Editing a nanobody against an orphan protein from Photobacterium

Target, a Photobacterium orphan protein or one domain of it: MDKQQAIYQIMSFGPERDSAFSIYLNAEPSADNAPFIVTKPLLIKVLNKYLTHEIDDDDLEQWANLINFRDDIDGDAIEDWLYALGNQEMMGNNGNKKANIERMLALLNHQ

Starting nanobody (both chains numbered sequentially): EVQLVESGGGVVQPGGSLRLSCVASRISLSDTVMAWYRQTPGNQRDWLATITINHKPLYADSVKGRFTVSRDNAKNTVYLQMNSLRPEDTALYYCRDHDYQYWGQGTLVTVSS

All structures here were predicted, and every binding outcome was computed from them rather than measured.

Candidate 1. The I53V/Y100R change seemed to hurt predicted binding. In the binder's CDR2, Ile53 had rested against target Thr39 and Pro41, which the shorter valine did not reach. In CDR3, Tyr100 had touched target Gln4, Gln5 and Phe36, with a backbone hydrogen bond to Gln5, whereas arginine found no lasting partner. Either loss could have mattered. The starting design remained the incumbent.

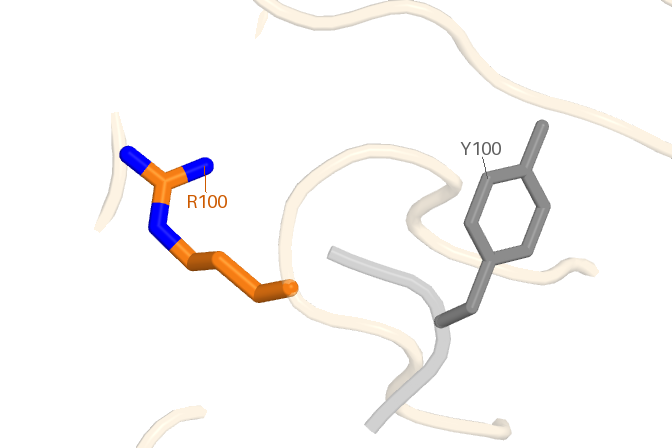
Y100R, with the old binder laid onto the new pose and no target residue near enough to draw; close-ups show old side chains in gray, new ones in orange and target residues in blue. The close-ups each come from a single predicted structure, whose polar contacts are dashed; the text goes by what most predictions agree on, which may be fewer bonds.

Candidate 2. Variant I53L/L58F behaved as an improved binder in the prediction. Leu53 kept the contacts with target Thr39 and Pro41. Also in CDR2, Leu58 had only grazed target Pro35, Ile37 and Asp74, while phenylalanine packed against all three. The broad ring probably covered this largely nonpolar patch better, although the edits were not separated. Both were carried forward.

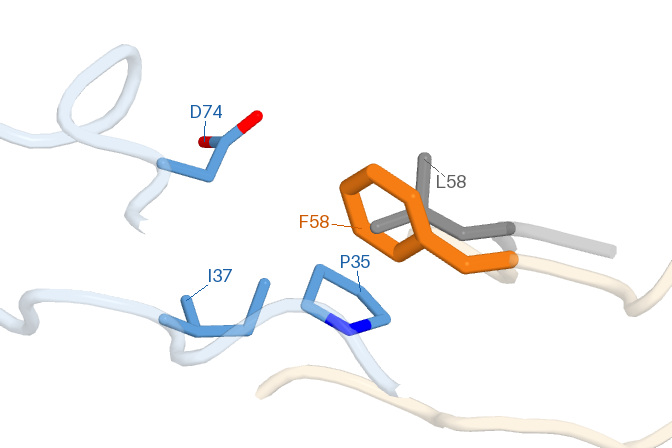
L58F beside target Pro35, Ile37 and Asp74.

Candidate 3. Y100E/Q101Y made predicted binding stronger. Glu100 gave up the contacts of Tyr100, and binder His98 lost target Phe36. However, where Gln101 had merely brushed target Gln5, tyrosine lay against Gln4, Gln5 and Tyr8. A ring on this target helix plausibly outweighed the losses. This became the incumbent.

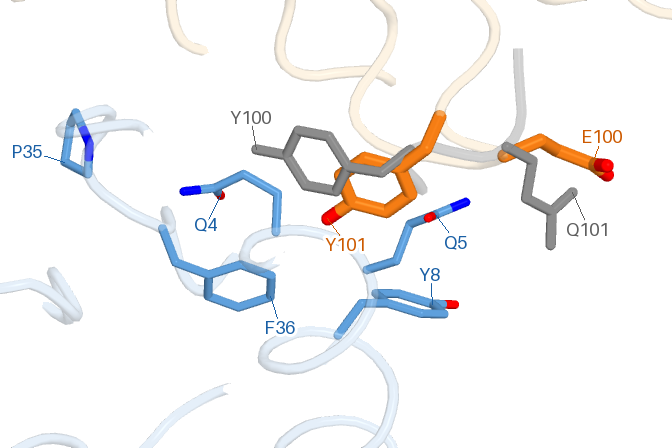
Q101Y and Y100E near target Gln4, Gln5, Tyr8, Pro35 and Phe36.

Candidate 4. With V33T/Y101R, predicted binding came out much weaker than for the incumbent. Val33, in CDR1, had touched target Ile37, and Tyr101 had covered the helix. The variant could not be placed reliably, so its contacts were unknown. Both edits put more polar groups at packing sites, a possible cause. Neither was kept.

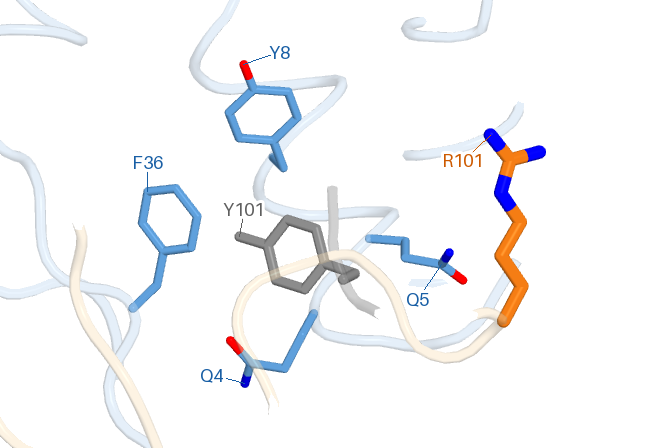
Y101R near target Gln4, Gln5, Tyr8 and Phe36, with the variant laid onto the earlier design's pose.

Candidate 5. Per the model, T50V/Y101P probably lowered affinity sharply, and no trustworthy pose emerged. Thr50, in CDR2, had sat at the margin of target Ala34, Pro35 and Ile37. Valine preserved its shape but removed its hydroxyl, while proline removed the aromatic ring at 101 and constrained the backbone. Either might have been responsible, and the incumbent stood.

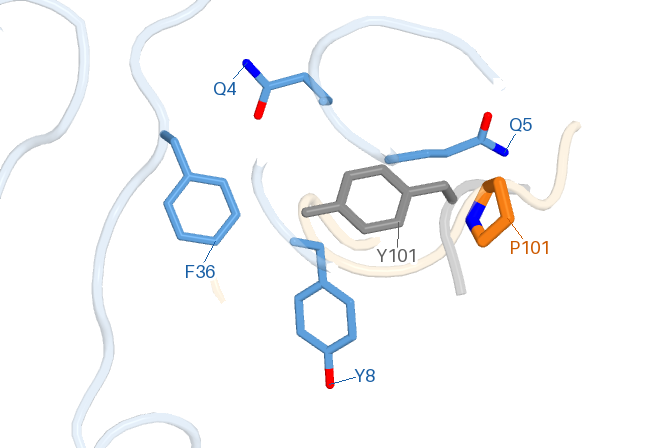
Y101P near target Gln4, Gln5, Tyr8 and Phe36.

Candidate 6. The P57T/Y101Q change seemed to hurt predicted binding badly and was dropped. Binder position 57 had no stable target contact either way. Gln101 touched target Gln4 and Gln5 but missed Tyr8. Framework Tyr37 lost its hydrogen bond and packing with target Asp32, which met binder Trp47 and Ala60 instead, and binder Lys56 gained a salt bridge to target Asp74. This suggested a shifted, less favorable fit.

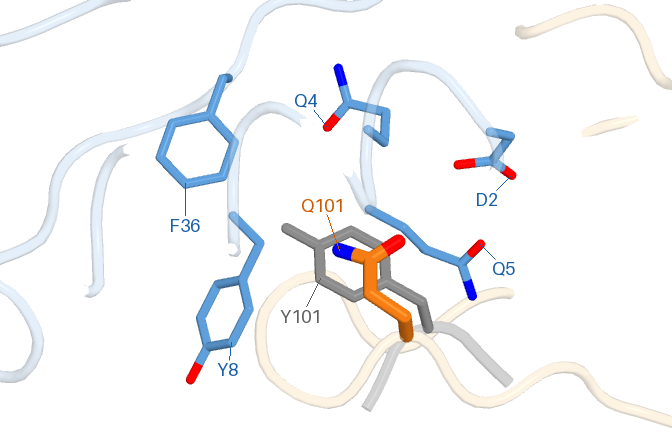
Y101Q near target Asp2, Gln4, Gln5, Tyr8 and Phe36.

Candidate 7. Variant T52I/F58K behaved as a severely compromised binder in the model. Ile52, in CDR2, touched target Ile37 as threonine had. Lys58 traded the ring's packing for salt bridges to target Asp74 and Asp76, while binder Lys56 lost its bridge to Asp76 and Leu53 lost target Thr39. Exposed charge pairs may have been poor compensation for nonpolar cover over Pro35 and Ile37. The incumbent stayed.

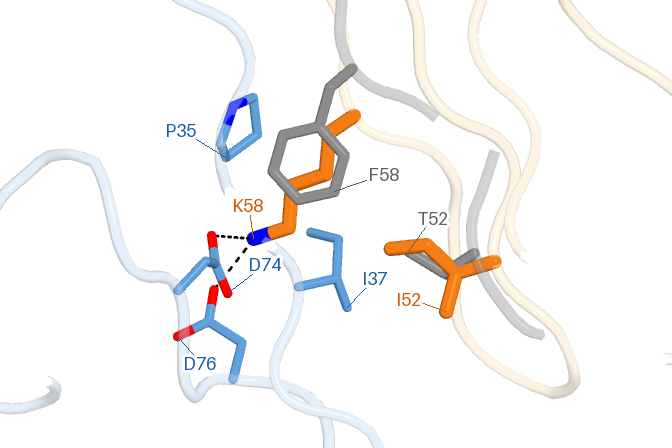
F58K and T52I near target Pro35, Ile37, Asp74 and Asp76.

Candidate 8. H98Q/Y101L made predicted binding stronger. His98, in CDR3, had barely reached target Gln4. Glutamine packed against target Phe36 and Ile37 and hydrogen-bonded to the Ile37 backbone, as a flexible amide can along an exposed loop. Leu101 held target Gln4 and Gln5 without Tyr8, and binder Phe58 lost target Asp74. The new hydrogen bond was a plausible, though not isolated, source of the gain. Both edits entered the incumbent.

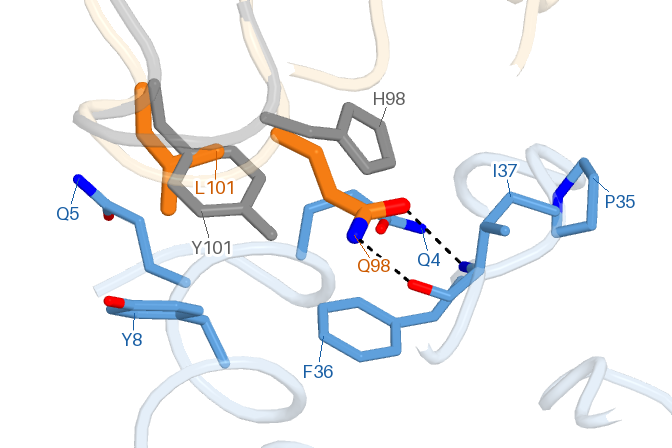
Y101L and H98Q near target Gln4, Gln5, Tyr8, Pro35, Phe36 and Ile37.

Candidate 9. With T52M/D99W, predicted binding came out far weaker than for the incumbent. Thr52 had lain against target Ile37, and Asp99, in CDR3, against target Tyr8. Both replacements were larger and may have crowded the interface, but without a dependable pose this remained conjecture. Both were discarded.

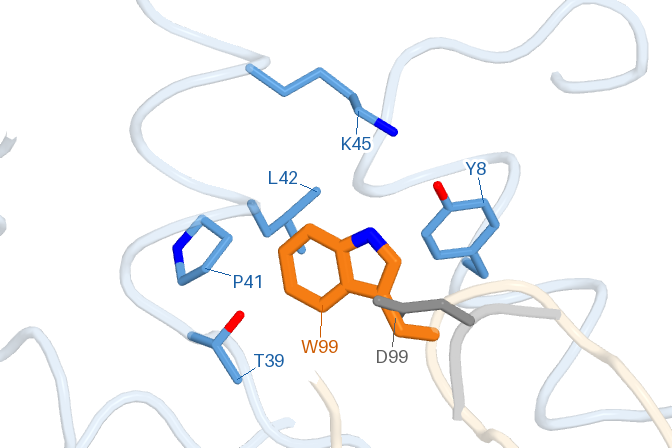
D99W near target Tyr8, Thr39, Pro41, Leu42 and Lys45.

Candidate 10. Per the model, S30G/E100Y probably did not alter affinity appreciably. Neither binder position, in CDR1 and CDR3 respectively, held a steady target contact before or after, although Phe58 regained target Asp74. Tyr100 did not recover its original contacts, suggesting that its role depended on its CDR3 neighbors. The incumbent was retained.

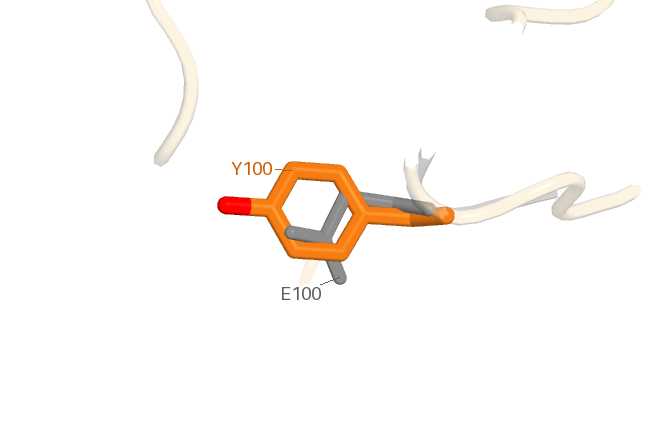
E100Y, with no target residue near enough to draw.

Candidate 11. The F58N/D99Y change seemed to hurt predicted binding greatly. Tyr99 kept target Tyr8, added Phe36, and hydrogen-bonded to Thr39 and the Ile37 backbone. Meanwhile the small, polar Asn58 only skimmed target Pro35 and Ile37, where phenylalanine had packed. Losing that ring may have outweighed the gains, or Tyr99 may itself have fitted poorly. Neither edit was adopted.

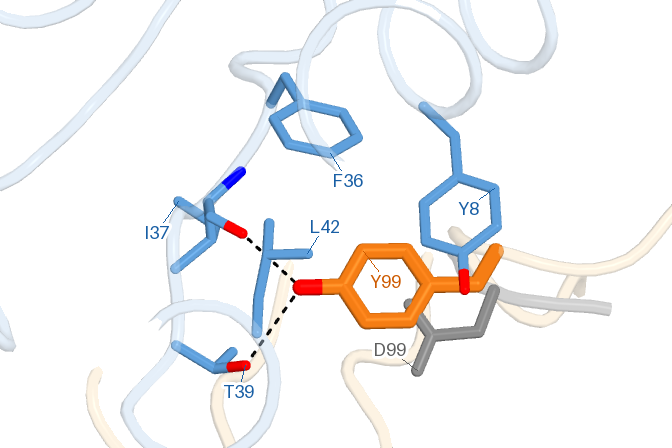
D99Y near target Tyr8, Phe36, Ile37, Thr39 and Leu42.

Candidate 12. Variant T50I/Q98V behaved as a much poorer binder in the prediction, with no credible pose. Valine had no amide to reproduce the hydrogen bond from Gln98 to the target Ile37 backbone. Isoleucine added bulk where Thr50 had bordered the same loop. Either could have upset the fit, and the incumbent remained.

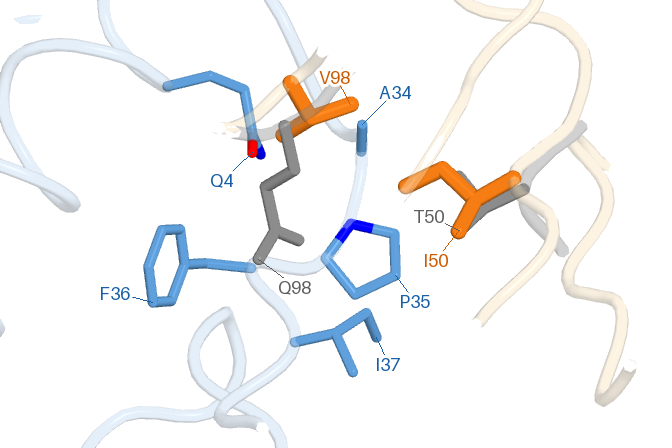
Q98V and T50I near target Gln4, Ala34, Pro35, Phe36 and Ile37.

Candidate 13. T50M/Q98L made predicted binding far weaker, again leaving the pose unresolved. Leucine approached glutamine in size but could not hydrogen-bond through its side chain, so bulk alone seemed insufficient at 98. However, every edit of Thr50 so far had also accompanied a lost pose, leaving the cause ambiguous. The pair was set aside.

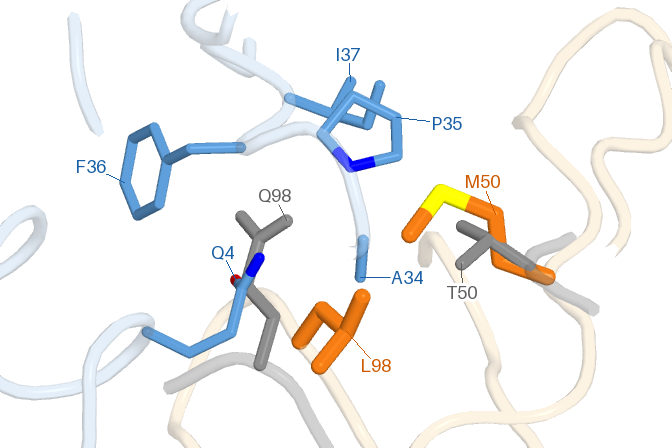
Q98L and T50M near target Gln4, Ala34, Pro35, Phe36 and Ile37.

Candidate 14. With K56G/F58L, predicted binding came out much weaker than for the incumbent. Glycine removed the salt bridge to target Asp76, and Leu58 kept target Pro35 but not Ile37. Binder Leu53 also lost target Pro41. New contacts from binder His55 to target Asp76 and Ala77 apparently could not replace the lost charge pairing and packing. The incumbent held.

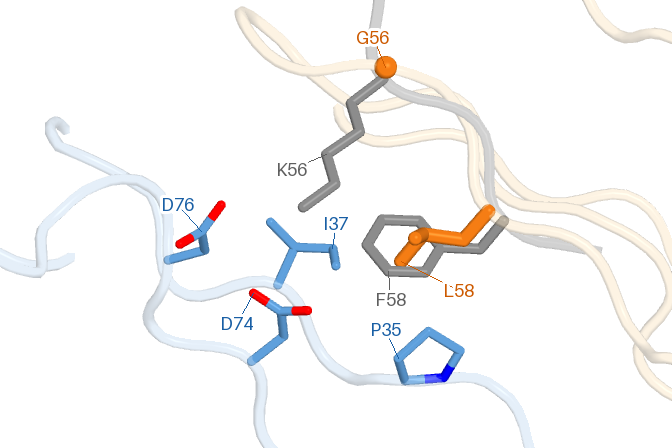
F58L and K56G near target Pro35, Ile37, Asp74 and Asp76.

Candidate 15. Per the model, V33L/L53P probably lowered affinity steeply, and no reliable complex was obtained. Leucine may have been too large where Val33 met target Ile37. Alternatively, proline may have distorted CDR2 while removing the leucine that reached target Thr39 and Pro41. Neither edit was carried forward.

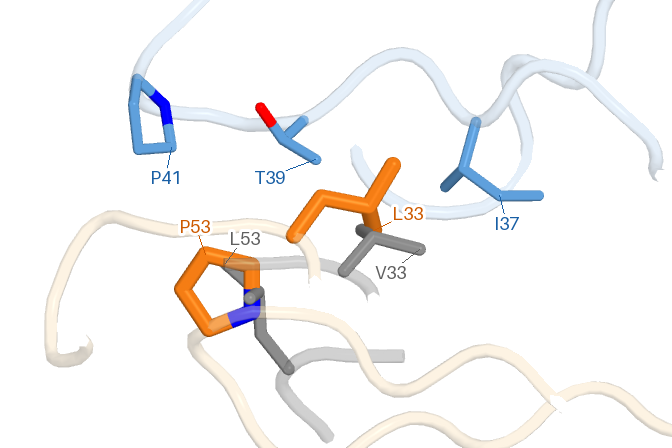
V33L and L53P near target Ile37, Thr39 and Pro41.

Candidate 16. The L29I/T32L change seemed to do little to predicted binding. Neither CDR1 position engaged the target consistently before or after, which probably explained the tolerance. Binder Asp31 picked up target Pro41 without clear benefit, and the incumbent was unchanged.

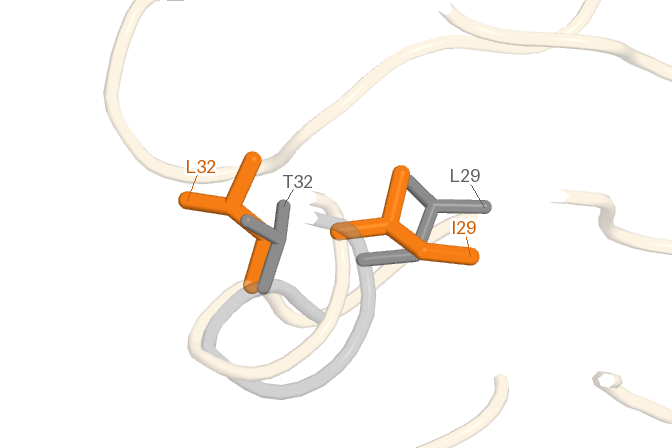
L29I and T32L, with no target residue near enough to draw.

The best design was candidate 8, carrying I53L/L58F/H98Q/Y100E/Q101L relative to the start. It was predicted to bind far better than the starting nanobody, with a confidently modelled interface.

Final sequence: EVQLVESGGGVVQPGGSLRLSCVASRISLSDTVMAWYRQTPGNQRDWLATITLNHKPFYADSVKGRFTVSRDNAKNTVYLQMNSLRPEDTALYYCRDQDELYWGQGTLVTVSS

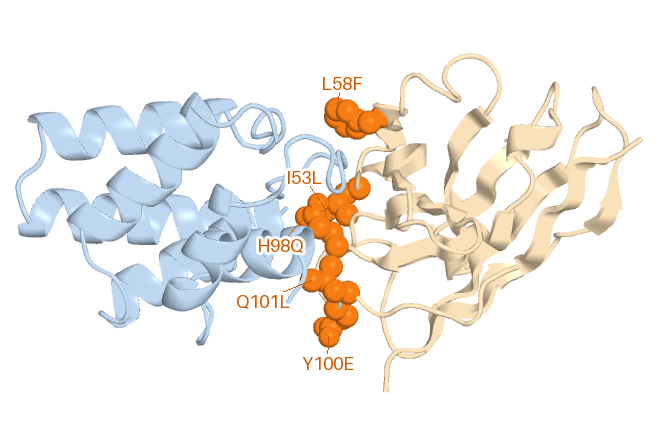
The whole final complex, with the target in pale blue, the binder in pale orange and side chains that differ from the start as orange spheres.

Because edits came in pairs, the preferences at individual positions remained inferences. The predictions favored a binder that covered the target loop from Asp32 to Thr39, especially Pro35 and Ile37. That meant an aromatic ring at binder position 58, compact Val33 and Thr52 against Ile37, and a glutamine at 98 able to hydrogen-bond to the loop's backbone. Framework Tyr37 and Trp47, never edited, held target residues Asp32 to Pro35.

Around that core, the predictions favored leucine at binder position 53 against target Thr39 and Pro41, and leucine or tyrosine at 101 against the helix bearing target Gln4 and Gln5. Binder Asp99 sat against target Tyr8, while binder Lys56 and Arg96 supplied positive charges for target Asp76 and Asp2. Binder positions 29, 30, 32 and, in the final setting, 100 tolerated the edits tried.

The predictions argued against giving up the ring at 58, even for salt bridges, and against removing the charge at 56 or the amide at 98. Also best avoided were nonpolar replacements for Thr50, bulkier residues at 52 or 99, threonine or leucine at 33, valine or proline at 53, and arginine, glutamine or proline at 101.